Nanobody substitutions against a glutamine amidotransferase domain-containing protein

Target, from Agromyces sp. Root81: MRRVVIVQHEDNAGIGRFAAPLEELGVTVTTVGPGIGVDVPEALGDVEGLIVLGGSPGPNDDGTAPWLPRVRGLIQEALDRELPYLGICLGGQLLAVVAGGTVEPVRIRPEIGLSEIETTAAGASDPLVGELPKQTRSMQWHFEEVTLLPPGSVSLMSSGSCPNQAFRVGSKAWGVQFHPEADATTAKSWATGDDAQLTRIGMTAEAVTAPFGLADPELDETWIPLLKRWVAFL

Starting nanobody (VHH): QVQLQESGGGLVQPGGSLRLSCAASGSSVSDMFTGWYRQPPGKQREWVATIRPGGSTKYADSVKGRFAISRDNAKNTVYLQMNDLKPEDTAVYYCNAWLGLDESWGQGTQVTVSS

Predicted structure:
């Protein structure tokens, strides 16, 4: 029995396209966090893995997001126990902060919508991301980035605007800046919720959501196998 | 659609200074993410500096403390002041302007740092 805790920070930022594959693989999922009205526990308990999803707070915004210290504690526990970890967007940034890295506002520009990322030379030999095509696409939705990787980590994937799109801490803890879980429903929900922010950077909800009308099969083909590879570590 | 034209490049000795200008026309750059990139001989284009809509600035590690980006909104112009230049700063420097759906590049200006 493979058991995974998922931390969901917000109601519209769930596990997305990964829900069905996790069920099909027989993974027992316990979801916690304010996104579903469940307190973040102090400890993981008897589980084999941890996934931490995205959300609008920054990784150190404890004043407005008071559950984050508990989330950082769970991440530290996962590292101490060498449990498989997957952090998506905020979850990747939280991994970086816990492990000694730094997160700052984007240096070049925000990335919003479906855009290209590539696997680095180091990423090509990584057991999670190394089987990805050299270039692929994923949903991006971020205004902050990891600017200093944790000690001993290297960039596994990058984009033109963000050098650290993926990284690993130790042997089993991955952080990604992009959203492999996000599908067309997610894109529409986020575009509706962030209309003013999109306008400020010259984007529209239509421009962000329209590519997903045709892209979901491609994204399923790319990102569902990545999840399955991560589950193999459990 | 904004059009960008760089100027101010040239030959300079190590330790010297240059100021690059990026004159914009067609649209205002005041609310855009604007910046400088460079392409060293035989290498890929790399990011140098950005000035964001609110005026805050960011720099690549290789140029921090030596380069300064600024913007003059009345002149619709972005500048890159380059001090303490080194041979590895030799490159074609490109200006870029981005606002979501709109992105423009200049044609580039050559900077050569050599004795």
């Amino acid at each position: 029995m493979r058991r995974v805790v998922i931390v969901q920070h917000e109601d519209n930022a769930g596990i997305g396209r990964f829900a069905a594959p996790l069920e099909e693989l027989g993974v027992t999922v316990t979801t916690v966090g304010p996104g579903i009205g469940v307190d973040v526990p102090e400890a993981l308990g008897d589980v084999e893995g941890l996934i931490v999803l995205g959300g609008s707070p920054g990784p150190n915004d404890d004043g407005t997001a008071p559950w984050l210290p508990r989330v950082r504690g769970l991440i530290q526990e996962a590292l101490d126990r060498e449990l498989p970890y997957l952090g998506i967007c905020l979850g990747g940034q939280l991994l970086a902060v816990v492990a000694g890295g730094t997160v700052e506002p984007v240096r070049i520009r925000p990335e919003i919508g479906l855009s290209e990322i590539e696997t680095t030379a180091a990423g090509a030999s990584d057991p999670l991301v190394g089987e990805l095509p050299k270039q692929t696409r994923s949903m991006q939705w971020h205004f902050e980035e990891v600017t200093l990787l944790p000690p001993g980590s290297v960039s596994l994937m990058s984009s033109g605007s963000c050098p650290n799109q993926a990284f690993r801490v130790g042997s089993k803890a991955w952080g990604v800046q992009f959203h492999p879980e996000a599908d067309a429903t997610t894109a529409k929900s986020w575009a509706t919720g962030d209309d003013a922010q999109l306008t400020r950077i010259g984007m529209t909800a239509e421009a962000v959501t329209a590519p997903f009308g045709l892209a979901d099969p491609e994204l399923d083909e790319t990102w569902i196998p990545l999840l399955k590879r991560w589950v193999a570590f459990l | 659609q904004v059009q960008l034209q760089e100027s101010g490049g040239g030959l300079v000795q190590p330790g010297g200074s240059l100021r690059l200008s990026c004159a914009a026309s067609g649209s205002s750059v005041s609310d855009m993410f604007t910046g400088w990139y460079r392409q060293p001989p035989g290498k890929q284009r790399e990011w140098v500096a950005t000035i964001r809509p609110g005026g805050s600035t960011k720099y690549a590690d290789s140029v921090k403390g030596r380069f300064a980006i600024s913007r003059d909104n009345a002149k619709n112009t972005v500048y890159l002041q380059m001090n303490d230049l080194k041979p590895e700063d030799t490159a074609v420097y490109y200006c870029n302007a981005w606002l979501g759906l709109d992105e423009s590049w200049g044609q580039g200006t050559q900077v050569t740092v050599s004795s």

Numbering runs sequentially along each chain, not by an antibody scheme. The site has two parts. One runs from a strand at target Glu104 into a loop carrying Arg109 and Pro110, and meets all three CDRs and the framework. The other, a helix-and-loop region around target Ile201 to Ala207, meets CDR3.

All structures and changes in binding here are computed, not measured. Each step alters the parent, meaning the best design so far.

Step 1. Is changing phenylalanine 33 to tyrosine and lysine 58 to tryptophan expected to enhance or reduce affinity? Result: Expected to enhance it, so this variant becomes the parent. In CDR1, Tyr33 lies against target Arg109 and Pro110, as phenylalanine does. In CDR2, Trp58 gives up lysine's salt bridge to target Glu104 and rests against both Glu104 and Arg107. A broad ring may serve better here than a charge, though either substitution could be responsible.

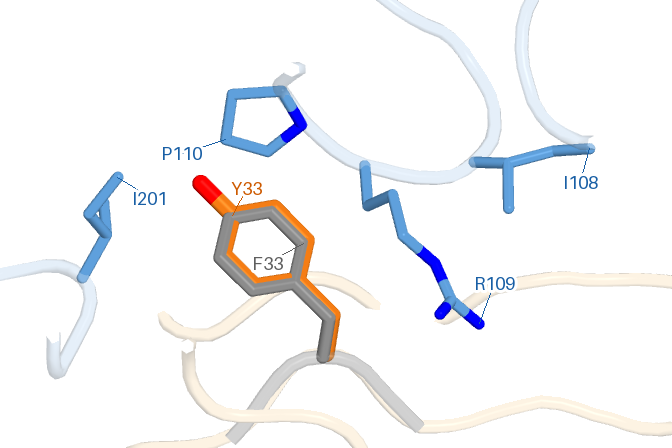
Phenylalanine 33 to tyrosine near target Arg109 and Pro110, with the old side chain gray, the new one orange and target residues blue. Dashes in these pictures mark polar contacts in a single prediction; the text follows the consensus of the predictions, so the two can differ.

Step 2. With asparagine 96 changed to lysine, does the binder become less sticky in the model? Result: Yes, it is predicted to be far less sticky, and the parent stays. Asn96 in CDR3 hydrogen-bonds to target Arg109, whereas the variant has no reliable placement. Lysine cannot accept that bond and probably brings one positive charge up against another.

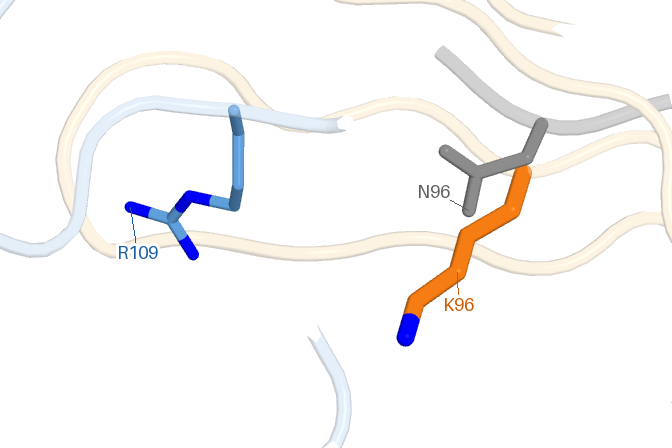
Asparagine 96 to lysine, with target Arg109.

Step 3. True or false: changing glycine 100 to phenylalanine and leucine 101 to proline weakens predicted binding. Result: True, and greatly, so the pair is dropped. In the parent, these CDR3 residues form backbone hydrogen bonds with target Ile201 and Gly202, and Leu101 leans on target Met203 and Ala207. The variant cannot be positioned with confidence. Proline lacks a backbone NH and phenylalanine restricts a flexible glycine position, so either might upset the pairing.

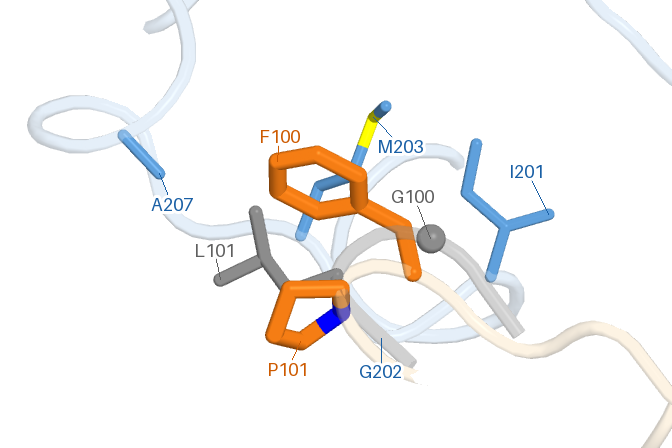
Glycine 100 to phenylalanine and leucine 101 to proline, with target Ile201, Gly202, Met203 and Ala207.

Step 4. If we change tryptophan 98 to aspartate, do we lose predicted affinity? Result: Yes, it falls steeply, and Trp98 stays. This CDR3 ring covers target Arg109 and Pro110, while Asp98 only grazes target Ile201 and Gly202 in a shifted pose. Binder Tyr33, Trp47 and Trp58 lose contacts, although Thr50 and Leu99 gain some. A negative charge apparently cannot replace the ring's surface, even near an arginine.

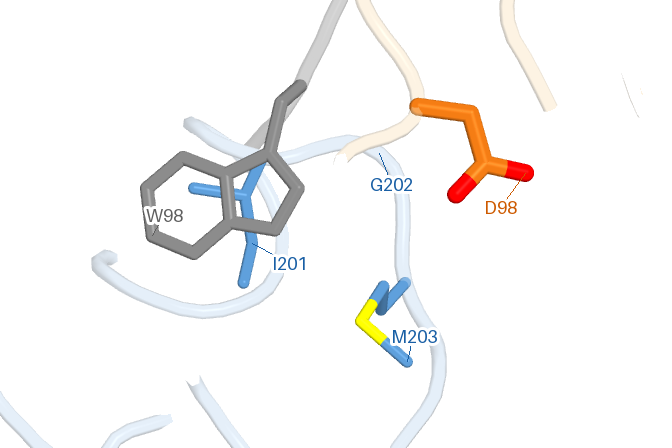
Tryptophan 98 to aspartate, with target Ile201, Gly202 and Met203 and the old binder laid onto the new pose.

Step 5. Is changing both leucine 99 and leucine 101 to isoleucine expected to raise or lower affinity? Result: Expected to lower it sharply, so the leucines remain. CDR3 position 99 keeps its contact with target Gly202 but loses Ile201. Position 101 loses its backbone bond and hardly reaches target Met203 and Ala207. Binder Trp98 gains contact with Met203, but Tyr37 and Asn96 stop hydrogen-bonding to target Arg109. Isoleucine branches closer to the backbone, which suggests that shape matters as well as hydrophobicity.

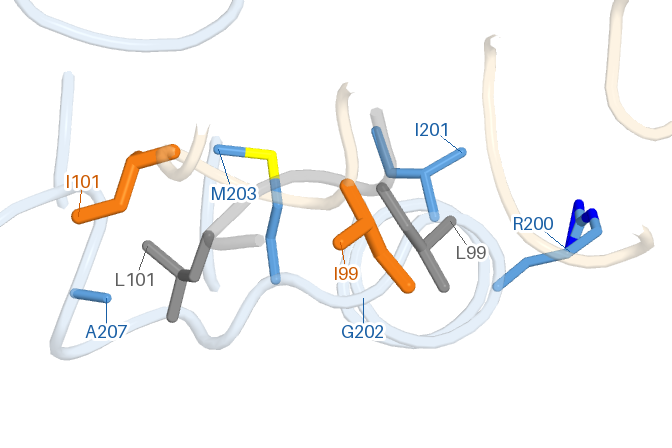
Leucines 99 and 101 to isoleucine, with target Ile201, Gly202, Met203 and Ala207.

Step 6. Does changing glycine 100 to lysine and leucine 101 to tryptophan make the modelled binder less sticky? Result: Yes, much less, and neither is kept. No dependable pose emerges to show new contacts. Both side chains are larger, and may crowd a place where the parent's backbone runs close to target Ile201 and Gly202.

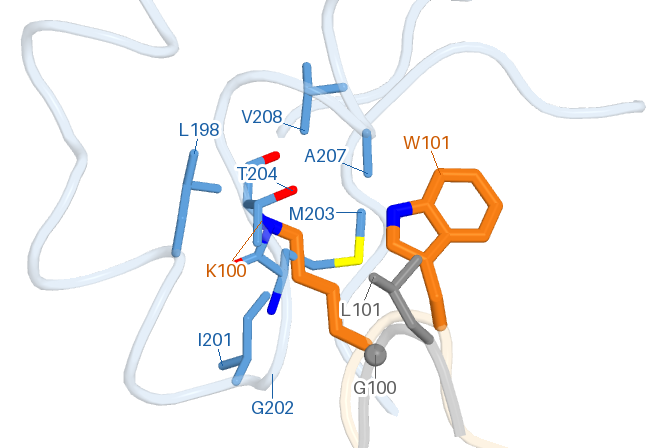
Glycine 100 to lysine and leucine 101 to tryptophan, laid onto the parent's pose near target Ile201 to Thr204 and Ala207.

Step 7. True or false: changing leucine 99 to glutamine gives a weaker predicted binder. Result: True, and Leu99 stays. Gln99 touches target Ile201 and Gly202 just as leucine does, so the contacts alone do not explain the loss. A polar amide may be a poorer partner for this largely nonpolar patch.

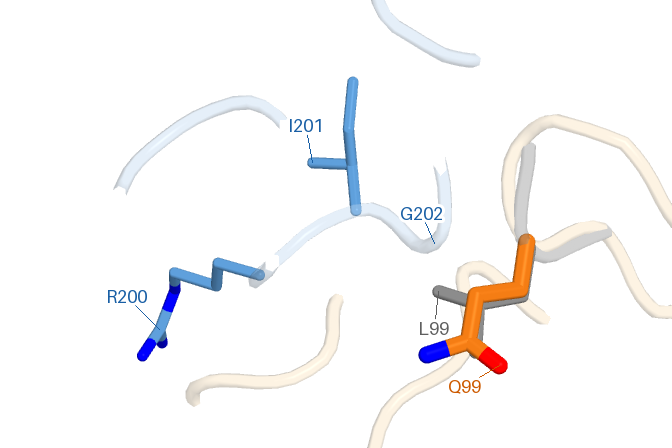
Leucine 99 to glutamine, with target Arg200, Ile201 and Gly202.

Step 8. If we change arginine 52 to valine, does the model lose affinity? Result: No, predicted affinity rises, and this is the new parent. Arg52 in CDR2 hydrogen-bonds to the target Val106 backbone in the starting design, but in the step 1 parent it only brushes Pro105 and Val106. Val52 makes no lasting contact, and framework Tyr37 loses its hydrogen bond to target Arg109. The contacts do not account for the gain; shedding a little-used positive charge near the target's arginines may help.

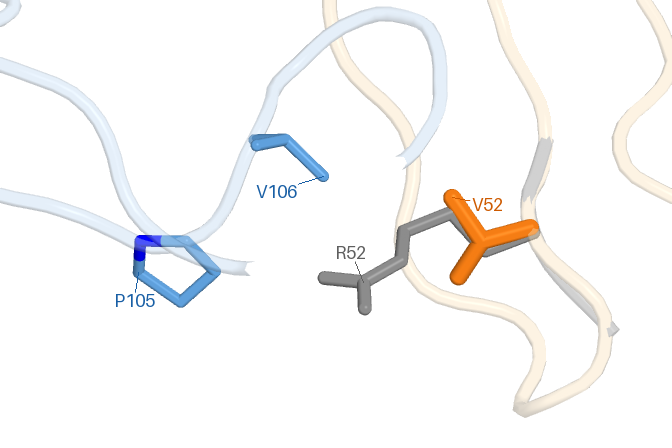
Arginine 52 to valine, with target Pro105 and Val106.

Step 9. Is changing asparagine 96 to threonine and leucine 99 to aspartate expected to strengthen or weaken binding? Result: Expected to weaken it greatly, so the parent stands. The variant finds no convincing pose. Threonine may be too short for Asn96's bond to target Arg109, while aspartate puts a charge where Leu99 meets target Ile201. Their separate effects are unknown.

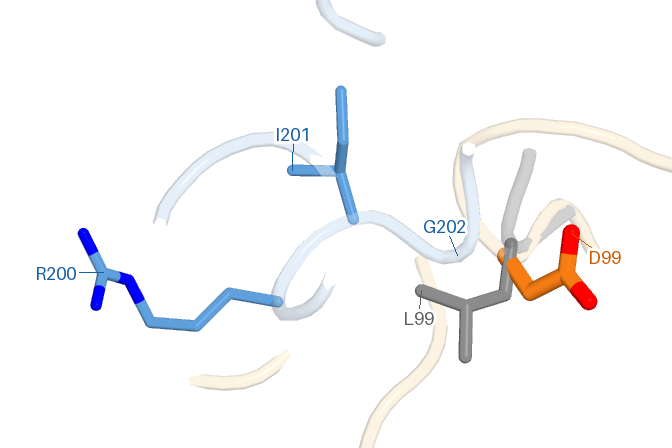
Leucine 99 to aspartate, laid onto the parent's pose near target Arg200, Ile201 and Gly202.

Step 10. With leucine 99 changed to asparagine and glycine 100 to leucine, is the binder predicted to be less sticky? Result: Yes, by a wide margin, and the pair is discarded. Leu100 keeps the backbone bond to target Ile201 and adds packing against Ile112, Ile201 and Met203. However, Asn99 loses target Gly202 and scarcely meets Ile201, and binder Leu101 loses its backbone bond and its contact with target Ala207. The added packing seems not to repay the disturbance on either side.

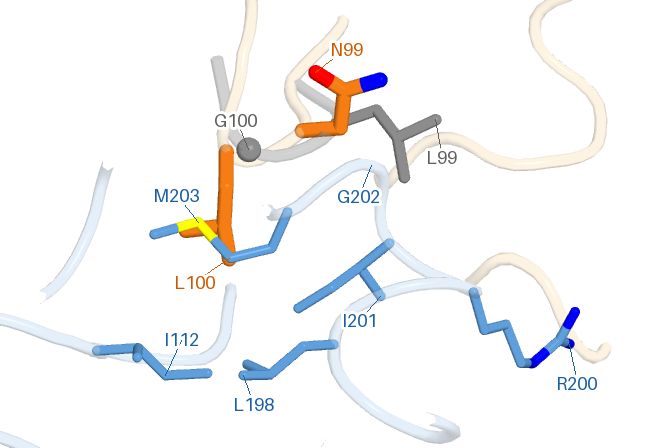
Leucine 99 to asparagine and glycine 100 to leucine, with target Ile112, Ile201, Gly202 and Met203.

Step 11. True or false: changing threonine 34 to valine and valine 52 to histidine weakens modelled binding. Result: False, predicted binding strengthens, and the variant becomes the parent. Unlike valine, His52 hydrogen-bonds to the target backbone at Val106 and Arg107, while binder Thr50 loses its own bond to Arg107. Position 34 in CDR1 has no persistent target contact before or after. Histidine's polar ring plausibly suits this exposed backbone, but an indirect contribution from Val34 remains possible.

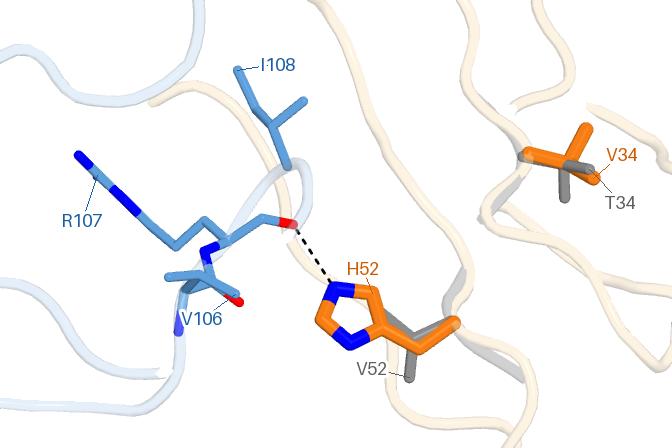
Threonine 34 to valine and valine 52 to histidine, with target Val106, Arg107 and Ile108.

Step 12. If we change tyrosine 33 to proline, is affinity predicted to drop? Result: Yes, heavily, so Tyr33 stays. The model cannot settle on a pose. Proline removes the aromatic ring lying against target Arg109 and Pro110, and may also distort CDR1.

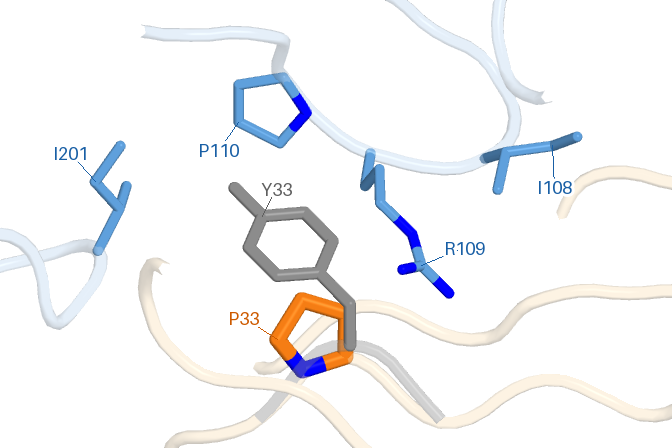
Tyrosine 33 to proline, laid onto the parent's pose near target Ile108, Arg109 and Pro110.

Step 13. Is changing tyrosine 33 to isoleucine and asparagine 96 to serine expected to enhance or reduce affinity? Result: Expected to reduce it, and the parent is retained. Ile33 still meets target Arg109 but misses Pro110, and Ser96 makes only glancing contact with Arg109 in place of a hydrogen bond. Binder Thr50 regains its bond to the target Arg107 backbone and His52 gains packing against Val106, apparently too little to offset the smaller side chains.

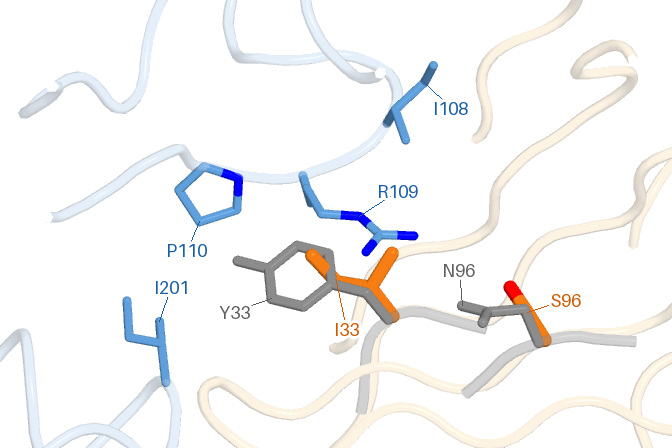
Tyrosine 33 to isoleucine and asparagine 96 to serine, with target Ile108, Arg109 and Pro110.

Step 14. Does changing glutamate 103 to lysine leave the binder less sticky in the model? Result: Yes, it is predicted to be much less sticky, so Glu103 remains. This CDR3 glutamate forms a salt bridge with target Arg109, whereas Lys103 holds no stable contact. Reversing the charge likely turns attraction into repulsion.

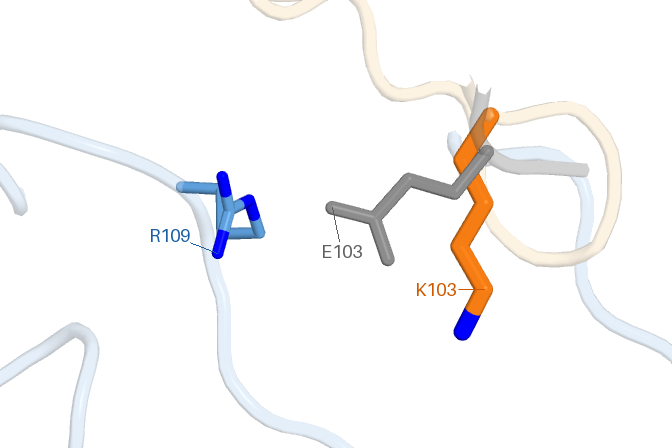
Glutamate 103 to lysine, with target Arg109.

Step 15. True or false: changing tryptophan 98 to leucine and leucine 101 to valine weakens predicted binding. Result: True, severely, and neither is adopted. Leu98 reaches target Arg109 but not Pro110. Val101 loses the backbone bond to target Gly202 and only skims Met203 and Ala207. Binder Leu99 also loses target Ile201, though His52 gains packing against target Val106. Smaller side chains probably leave both parts of the site underfilled.

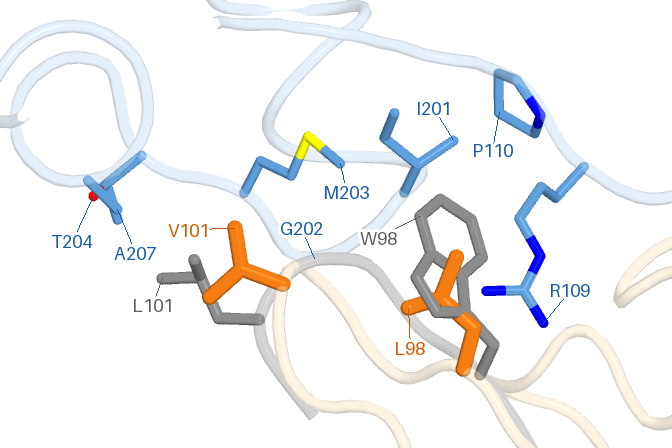
Tryptophan 98 to leucine and leucine 101 to valine, with target Arg109, Pro110, Gly202, Met203 and Ala207.

The best design is the parent from step 11, carrying Tyr33, Val34, His52 and Trp58. It has a confidently modelled interface and is predicted to bind far better than the start.

Final sequence: QVQLQESGGGLVQPGGSLRLSCAASGSSVSDMYVGWYRQPPGKQREWVATIHPGGSTWYADSVKGRFAISRDNAKNTVYLQMNDLKPEDTAVYYCNAWLGLDESWGQGTQVTVSS

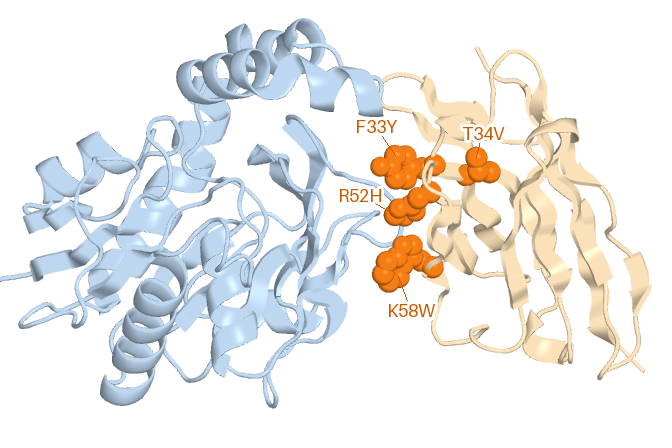
The final complex, with the target pale blue, the binder pale orange and side chains that differ from the start as orange spheres.

The predictions favor a binder that surrounds target Arg109. Aromatic rings at binder positions 33 and 98 cover it and Pro110, Asn96 offers a hydrogen bond, and Glu103 supplies the opposite charge. Avoid lysine at 96 or 103, and variants that trade those rings for smaller side chains.

Along target Glu104 to Ile108, the favored design uses Trp47, Thr50 and Trp58 for packing and His52 for bonds to the backbone. Neither starting positive residue, Arg52 or Lys58, is needed in the model.

Against target Ile201 to Ala207, the predictions favor keeping binder Leu99, Gly100 and Leu101, which combine nonpolar contact with backbone pairing. Avoid polar residues at 99. Every variant that enlarges 100 or reshapes 101 also fares much worse, although each carries a second substitution.